The target is a TfoX N-terminal domain-containing protein from an unclassified Marinomonas, possibly a single domain of the full protein. Its binding site spans several strands and neighbouring loops, mixing methionines and aromatic rings with charged side chains. A 92-residue minibinder meets it mainly through its second and third helices.

Target sequence: MKYETALVERIRSLLDSDFEMQEKEMFGGYCFLLNRHMCIGVIGNSLLTRIGPDHYSKSLAQNYVKQFDYAGRPMADVVCVEAELIETNEELESWLEKGLSFVKSLPEKGAPSEKVA

Starting binder: SLELSEKEIKEKAKGLSEEKVDEEVKKRLMEVLKGKEVSNEQLDEIWAKMAEYADAFERIKRKFRNGEMNAEKKVRAYRAIEDFAKEVRKVV

Modelled complex:
Amino acid sequence: MKYETALVERIRSLLDSDFEMQEKEMFGGYCFLLNRHMCIGVIGNSLLTRIGPDHYSKSLAQNYVKQFDYAGRPMADVVCVEAELIETNEELESWLEKGLSFVKSLPEKGAPSEKVA
Amino acid sequence: SLELSEKEIKEKAKGLSEEKVDEEVKKRLMEVLKGKEVSNEQLDEIWAKMAEYADAFERIKRKFRNGEMNAEKKVRAYRAIEDFAKEVRKVV
Repeated sequence: MKYETALVERIRSLLDSDFEMQEKEMFGGYCFLLNRHMCIGVIGNSLLTRIGPDHYSKSLAQNYVKQFDYAGRPMADVVCVEAELIETNEELESWLEKGLSFVKSLPEKGAPSEKVA
Repeated sequence: SLELSEKEIKEKAKGLSEEKVDEEVKKRLMEVLKGKEVSNEQLDEIWAKMAEYADAFERIKRKFRNGEMNAEKKVRAYRAIEDFAKEVRKVV
């Protein structure tokens, strides 16, 4: 199963103010990485967003939001939402912002370390 | 066992195709993670390893699609899948 390029393009257009996103085709899907962290993805016509623990349980309580399972296990703090159930760009932006906000809160990979030997 | 003999790699490589690359990677990842508790930090590192290998696996799939795979290249492709599995095991 691949991914819908129309959804990828829609997401990309909404993220164009964010200059440090890497994009890769990954394992049958498409992934947007921020500072080498998985952030947002597309599989089929479903949005994946890594929203973090603060929003996770509440978001999953919504009937159209599912946990994301890969390789036989739920992927922590990642939700899966079918794009057809996201009716507006404002709603899509809200999901993307939750992912961006969480991933921006993580330590940057490659940030300078004061303990460099 | 995740350590395959040379014969086993050659046998598994015979069944490899464009469509089966992602399936084999997912299968190997499942085997590596089976029965393990994976922290968010370890999961983040797994994603990073997947991203490191993503371009190589896409190139392998492209070679299958273009008819550019022979028996020796299939074996090398399967070894790349095994190398990915080994790298993930190091982080979990």

All structures and outcomes here are computed, so real binding may differ. Each candidate edits the working design, the best binder so far, and is compared with it.

## Candidate 1: positions 51 and 58

Are Ala51Arg and Glu58Ala together expected to enhance or reduce affinity? They are expected to reduce it greatly. In the binder's third helix, Ala51 rests against the target's Met26, and Glu58 lies near the like-charged target Glu25. Removing that repulsion looks sensible, but the edited binder cannot be placed reliably. Arginine may sit poorly beside the methionine, though neither edit is tested alone. The starting binder remains the working design.

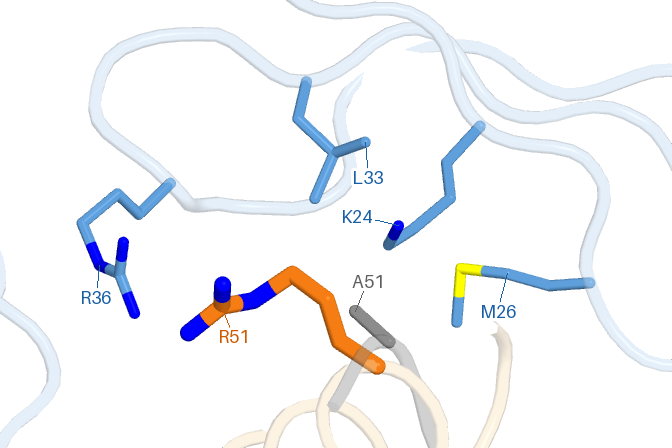
Ala51Arg near the target's Lys24, Met26, Leu33 and Arg36, with the old side chain gray, the new one orange and target residues blue. Only one of the repeated predictions is pictured each time, with dashes for its possible hydrogen bonds; some don't hold up in repeat predictions, and the text doesn't count them.

## Candidate 2: positions 44 and 48

Do Asp44Trp and Ala48Asp help, hurt or leave predicted binding alone? They help. Asp44, in the third helix, makes a hydrogen bond to the target's His37 and salt bridges to its Arg50 and Lys109. Tryptophan instead spreads across the target's Met38, Arg50, Met75, Ala76 and Val78. One turn along, Ala48 only grazes target Lys109, whereas aspartate forms a salt bridge with it.

The binder's Glu45 loses its own bridge to that lysine, and its Leu43 leaves the target's Met75 and Ala76. Still, covering a largely nonpolar patch while keeping the lysine paired seems a good trade. Both edits enter the working design.

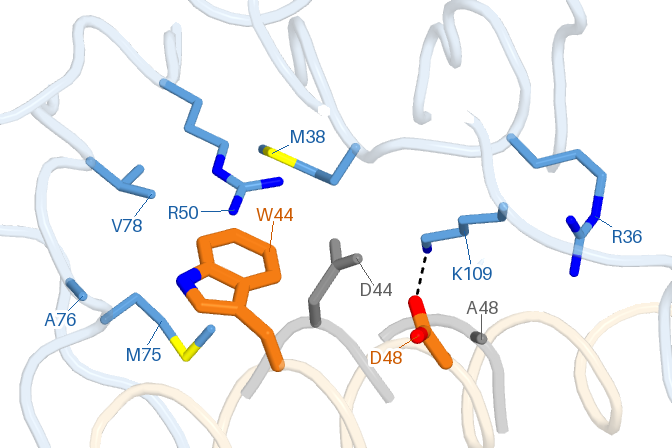
Asp44Trp and Ala48Asp with the target's Met38, Arg50, Met75, Val78 and Lys109.

## Candidate 3: position 51

Would Ala51Trp disrupt binding? Yes, predicted binding weakens. Alanine touches only the target's Met26, while tryptophan also reaches its Gln22, Lys24 and Leu33 and hydrogen-bonds to the Lys24 backbone. These added contacts do not explain the decline. One possibility is crowding with the binder's Trp47, a turn away and also against target Met26. The edit is not kept.

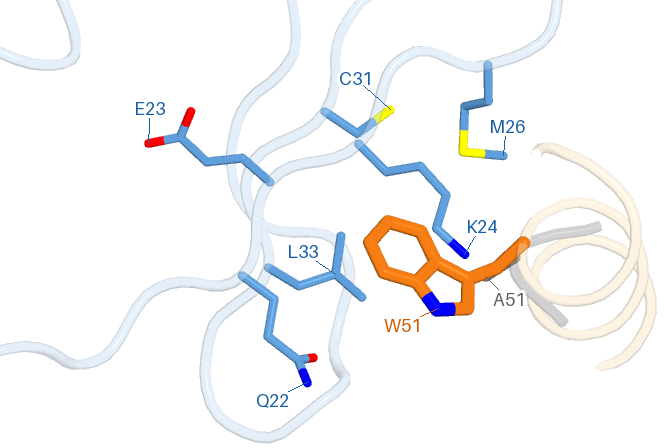
Ala51Trp beside the target's Gln22, Lys24, Met26 and Leu33.

## Candidate 4: position 40

Is the Asn40Met variant worth pursuing? No, it is predicted to bind worse. Both side chains lie against the target's Ala76, so the contacts offer no explanation. Asparagine often stabilizes the beginning of a helix, and it may do so here for the binder's third. Asn40 stays.

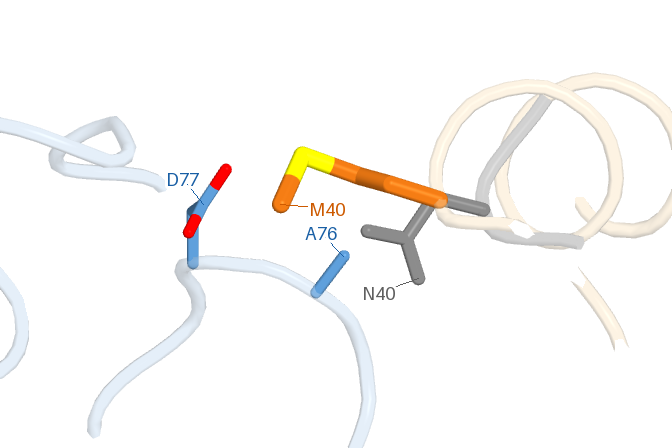
Asn40Met near the target's Ala76 and Asp77.

## Candidate 5: positions 47 and 51

Are Trp47Phe and Ala51Trp likely to make the binder stickier? Yes, the model expects a tighter hold. Trp47 touches the target's Met26 and Met75, while the smaller phenylalanine settles among its Met26, Cys31, Leu33 and Met38. Trp51 covers the target strand from Gln22 to Lys24, along with Met26 and Leu33, and hydrogen-bonds to the Lys24 backbone. The binder's Asp55 also draws against that lysine.

This candidate differs from candidate 3 only at position 47, so with Trp51 present, phenylalanine is the better neighbour. It probably fits the hydrophobic pocket while leaving room for the larger ring. Both edits are carried forward.

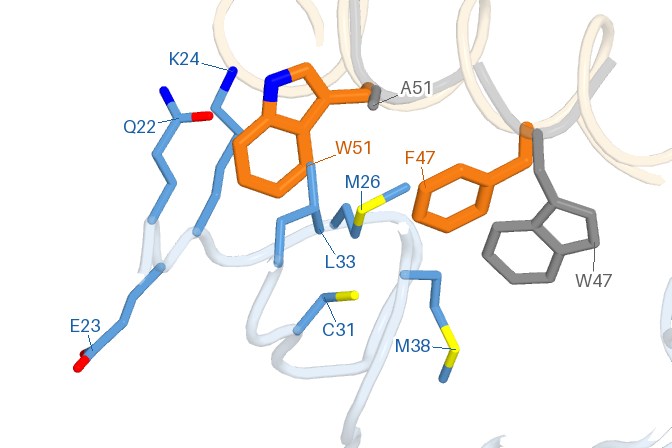
Trp47Phe and Ala51Trp with the target's Lys24, Met26, Cys31, Leu33 and Met38.

## Candidate 6: positions 30 and 40

What do Met30Ile and Asn40Gly do to binding strength? Predicted strength falls sharply. Isoleucine keeps the second helix's contact with the target's Ala71, but glycine hardly reaches its Ala76. The binder's Trp44 also loses that alanine, and Phe47 slips from the target's Cys31 and Leu33. A flexible glycine might unsettle the third helix, although either edit could be responsible. Neither is kept.

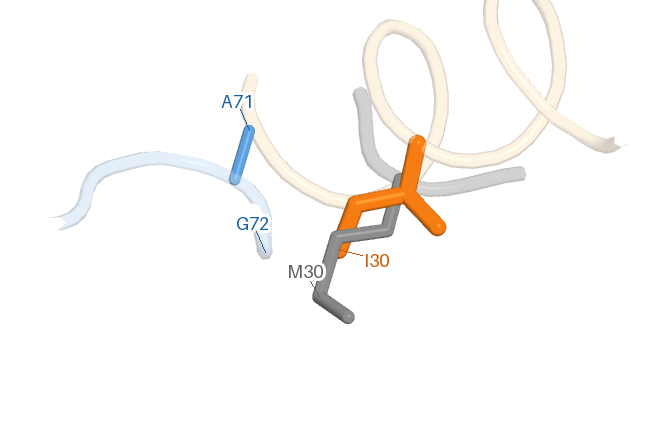
Met30Ile beside the target's Ala71 and Gly72.

## Candidate 7: position 50

Should Met50Trp raise or lower affinity? It is expected to lower it. In the third helix, methionine and tryptophan both meet the target's Met26, Phe27 and Tyr70. The larger ring finds no new partner, and the binder's Lys26 loses touch with target Ala71. A flexible chain may fit between the target's aromatic rings better than a rigid one. Met50 stays.

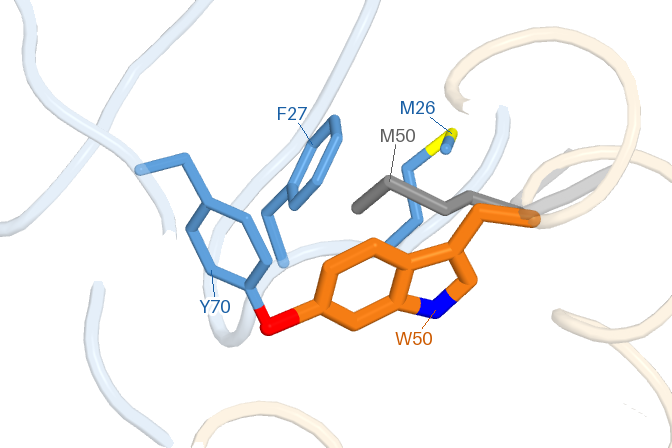
Met50Trp among the target's Met26, Phe27 and Tyr70.

## Candidate 8: position 26

Is Lys26Asn helpful, harmful or neutral? The prediction is that it hurts. From the second helix, Lys26 lies along the target's Tyr70 and Ala71, while asparagine makes no lasting contact. Lysine's long hydrocarbon stem can cover a nonpolar surface, and the short amide probably cannot replace it. The working design keeps Lys26.

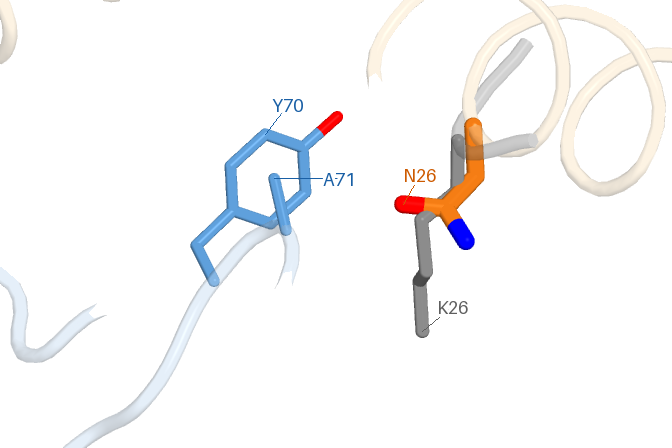
Lys26Asn near the target's Tyr70 and Ala71.

## Candidate 9: positions 48 and 51

Would Asp48Leu with Trp51Ala disturb binding? Yes, the pair is predicted to weaken it. Leucine gives up the salt bridge to the target's Lys109 and only brushes its Arg36. Alanine retains target Met26 but loses the rest of tryptophan's footprint, including the backbone hydrogen bond, and the binder's Asp55 sits less snugly against target Lys24. Either loss could matter, and both edits are dropped.

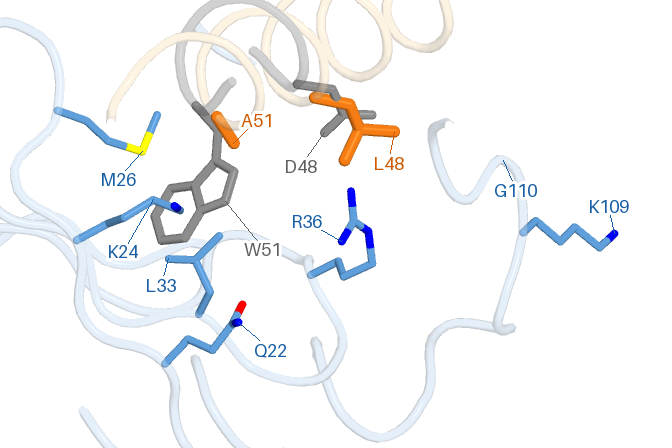
Trp51Ala and Asp48Leu with the target's Lys24, Met26, Leu33, Arg36 and Lys109.

## Candidate 10: position 47

Does the Phe47Thr variant merit pursuit? No, its predicted binding is far worse. Phenylalanine occupies the pocket formed by the target's Met26, Cys31, Leu33 and Met38, whereas threonine merely skims its Met26 and Met75. The binder's Trp44 and Asp55 lose some contact too. A small, partly polar side chain apparently leaves the pocket unfilled. Phe47 stays.

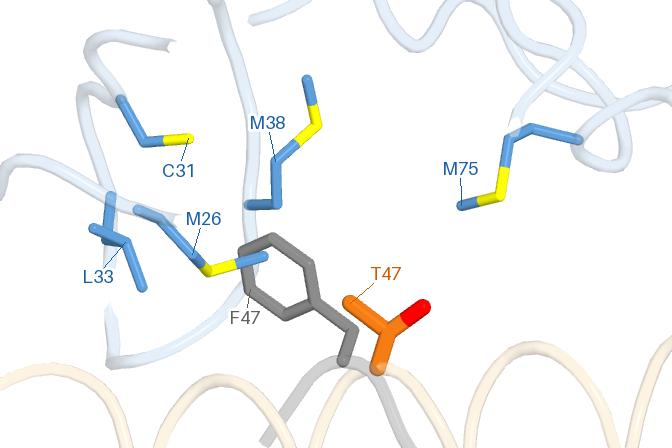
Phe47Thr facing the target's Met26, Cys31, Leu33, Met38 and Met75.

## Candidate 11: position 47

Is Phe47Gly likely to make the binder stickier? No, it is predicted to be much less sticky. With no side chain, glycine holds none of the ring's contacts. The binder's Trp44 also parts from target Met38, and its Asp55 loosens against target Lys24. An empty pocket and a more flexible helix probably both contribute. The edit is discarded.

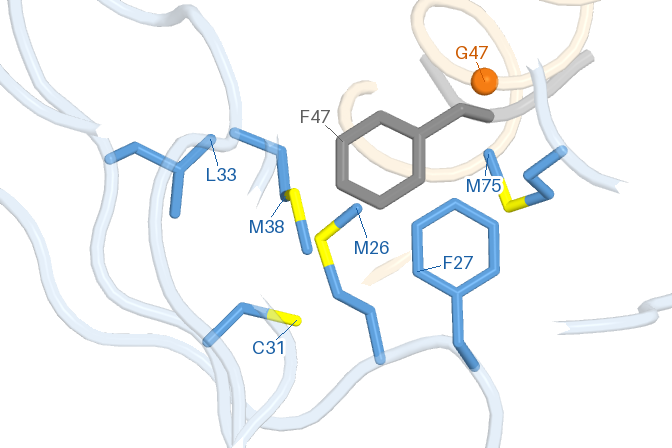
Phe47Gly near the target's Met26, Cys31, Leu33 and Met38.

## Candidate 12: positions 26 and 54

How do Lys26Glu and Ala54Glu affect binding strength? Computed strength drops steeply. Glu26 lets go of the target's Tyr70 and Ala71. Glu54, in the third helix, keeps alanine's contacts with target Lys24 and Met26 and adds a hydrogen bond to the Phe27 backbone.

The binder shifts, however. Its third helix gains contacts, while in its second, Asp22, Val25 and Leu29 lose their respective links to the target's Gly28, Phe27 and Tyr70. The gains on one helix do not seem to cover the losses on the other. Neither edit is kept.

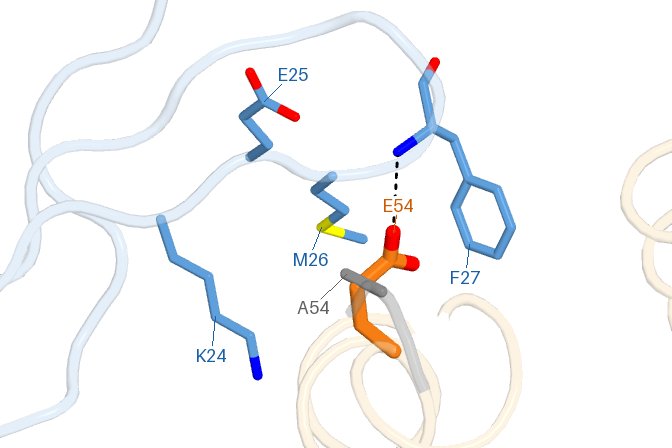
Ala54Glu beside the target's Lys24, Glu25, Met26 and Phe27.

## Candidate 13: positions 26 and 40

Are Lys26Leu and Asn40Trp expected to enhance or reduce affinity? A large reduction is expected. Leucine keeps the target's Ala71 but misses Tyr70, and tryptophan extends from its Ala76 to Asp77. The binder's Glu52 and Ala56 pick up the target's tail, but Trp44 loses target Ala76 and Phe47 loses target Cys31 and Leu33. Contact at the rim appears to come at the pocket's expense. The working design is unchanged.

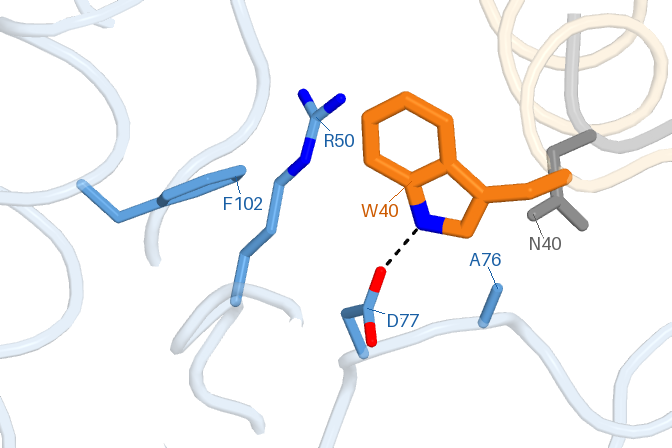
Asn40Trp near the target's Arg50, Ala76, Asp77 and Phe102.

## Candidate 14: position 29

Does Leu29Ile help, hurt or make no difference? It is predicted to help. Both isomers reach from the second helix to the target's Tyr70 and Ala71, and the only other change is that the binder's Trp44 loses target Ala76. The contacts therefore leave the gain unexplained, though isoleucine's branching may suit this loop's shape. Ile29 joins the working design.

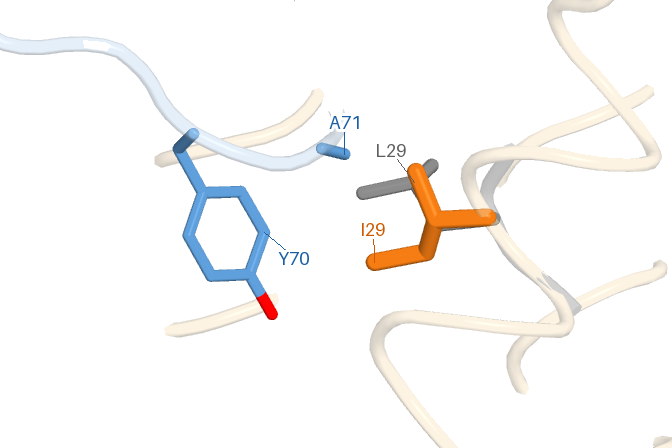
Leu29Ile against the target's Tyr70 and Ala71.

## Candidate 15: position 47

Would Phe47Leu disrupt binding? Yes, severely, according to the prediction. Leucine trades the target's Met26, Cys31, Leu33 and Met38 for Met75 alone, and the binder's Trp51 loses target Gln22 and Glu23. Being hydrophobic is apparently not enough: the pocket seems to need phenylalanine's reach and flat shape. Phe47 is retained.

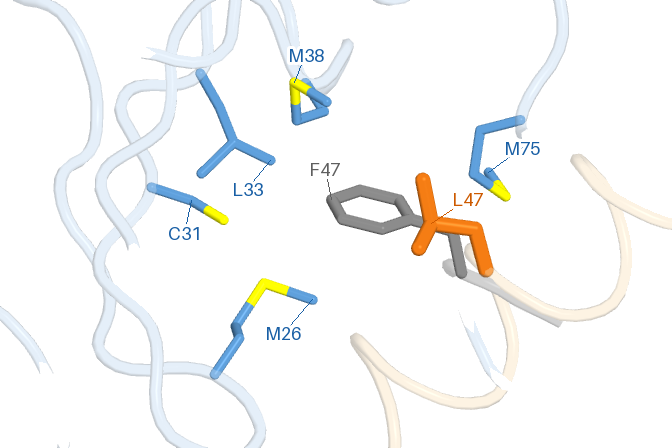
Phe47Leu with the target's Met26, Cys31, Leu33, Met38 and Met75.

## Candidate 16: positions 33 and 47

Is the variant with Leu33Asn and Phe47Gln worth pursuing? No, it binds far worse in the model. In the binder's second helix, Asn33 keeps the backbone hydrogen bond to target Arg73 but loses leucine's packing against it. Gln47 leaves the pocket for the target's Met75 and Ala76, hydrogen-bonding to the latter's backbone.

The binder moves: Ile29 loses target Tyr70, and Trp44 loses target Met38 and Met75 while gaining Phe102. Vacating the pocket is a plausible cause, though not an isolated one. Both edits are dropped.

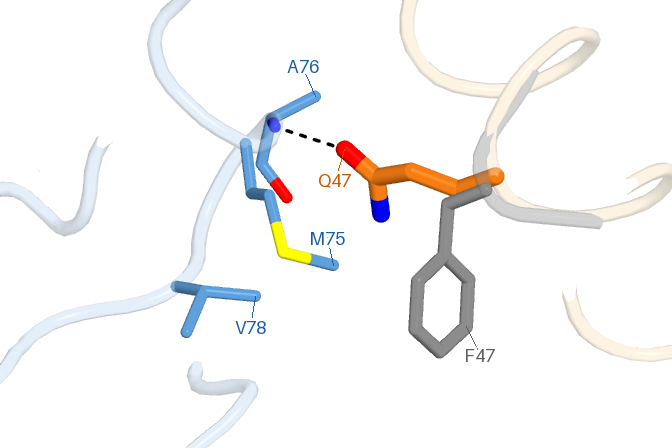
Phe47Gln near the target's Met75, Ala76 and Val78, with the old binder laid onto the new pose.

## Candidate 17: positions 36 and 47

Are Lys36Trp and Phe47His likely to tighten the binder's grip? No, a much looser grip is predicted. The binder's loop position 36 holds target Arg73 through a backbone hydrogen bond, which survives the swap. Histidine, smaller and more polar than phenylalanine, touches only target Met75. The binder's Met50 gains target Met26, but Trp51 loses target Glu23 and its hydrogen bond to Lys24. The contacts point toward position 47 without proving it. Neither edit is kept.

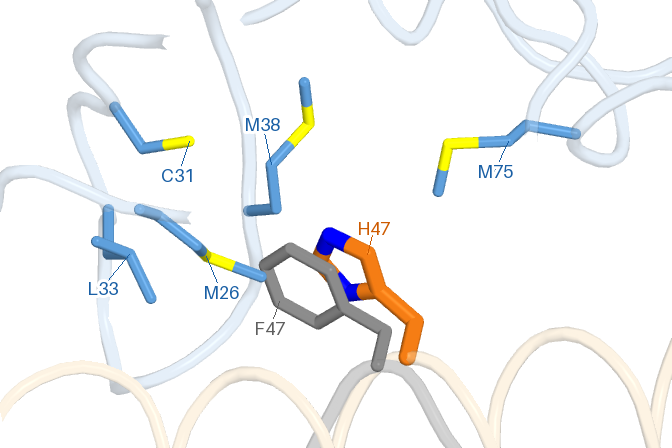
Phe47His facing the target's Met26, Cys31, Leu33, Met38 and Met75.

## Candidate 18: positions 30 and 51

What impact do Met30Lys and Trp51Tyr have on binding strength? Predicted strength is about the same. Lysine touches the target's Ala71 as methionine does. Tyrosine still covers the target's Lys24, Met26 and Leu33, though it gives up Gln22, Glu23 and the backbone hydrogen bond. Those extras may be dispensable, unless the two edits offset each other. The working design keeps Met30 and Trp51.

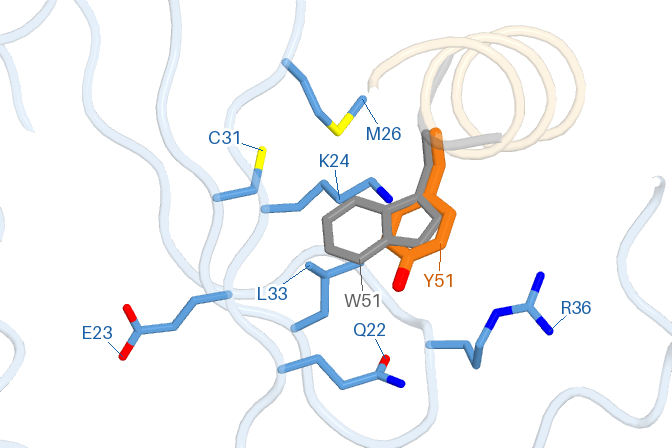
Trp51Tyr beside the target's Gln22, Glu23, Lys24, Met26 and Leu33.

## Candidate 19: positions 47 and 54

Should Phe47Pro with Ala54Lys raise or lower affinity? The pair is expected to lower it drastically. Phe47 fills the pocket and Ala54 sits against target Met26, but after the edits the model finds no dependable arrangement for the complex. Proline removes the ring and tends to break helices, while lysine adds bulk and charge near target Lys24. Either could contribute, and neither is kept.

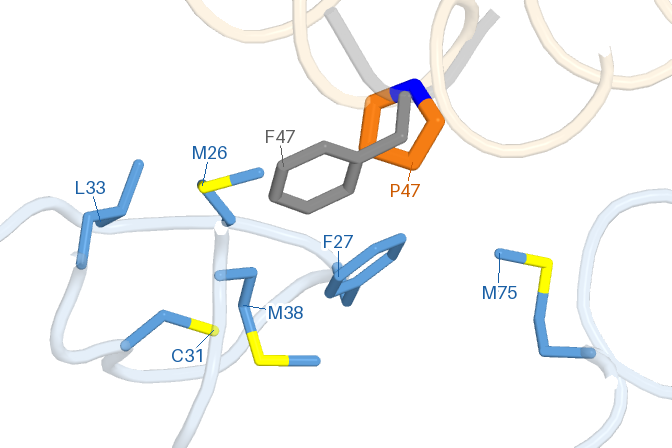
Phe47Pro near the target's Met26, Cys31, Leu33 and Met38.

## The resulting design

The best design is candidate 14, which carries Leu29Ile, Asp44Trp, Trp47Phe, Ala48Asp and Ala51Trp. It is predicted to bind far better than the starting binder, and its interface is modelled with confidence.

Final binder: SLELSEKEIKEKAKGLSEEKVDEEVKKRIMEVLKGKEVSNEQLWEIFDKMWEYADAFERIKRKFRNGEMNAEKKVRAYRAIEDFAKEVRKVV

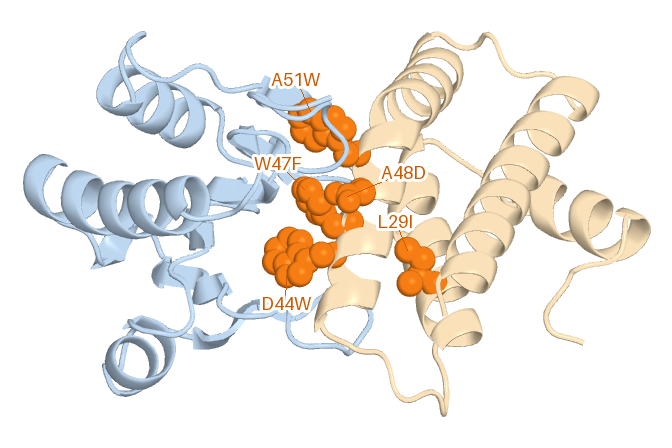
The whole final complex, with the target pale blue, the binder pale orange and side chains that differ from the start as orange spheres.

## What this target wants

Above all, the predictions favor phenylalanine at binder position 47, in the pocket of the target's Met26, Cys31, Leu33 and Met38. Threonine, glycine and leucine each fare far worse, as do pairs containing glutamine, histidine or proline there. Beside it, binder position 51 suits tryptophan, or possibly tyrosine, lying over the target's Lys24, Met26 and Leu33. Tryptophans at both 47 and 51 are disfavored.

Tryptophan at binder position 44 and aspartate at 48 are favored as a pair, the ring covering the target's Met38, Arg50, Met75 and Val78 and the acid meeting its Lys109. Against the target's Phe27, Tyr70 and Ala71, the predictions prefer the binder's long Lys26, branched Ile29 and flexible Met50.

They also favor leaving the binder's Asn40 and Ala54 alone, though the evidence at 54 comes only from paired edits. Avoid adding bulk simply to touch more of the target, especially when the new contacts come with Phe47 slipping from its pocket or the second helix pulling away from the target's loops.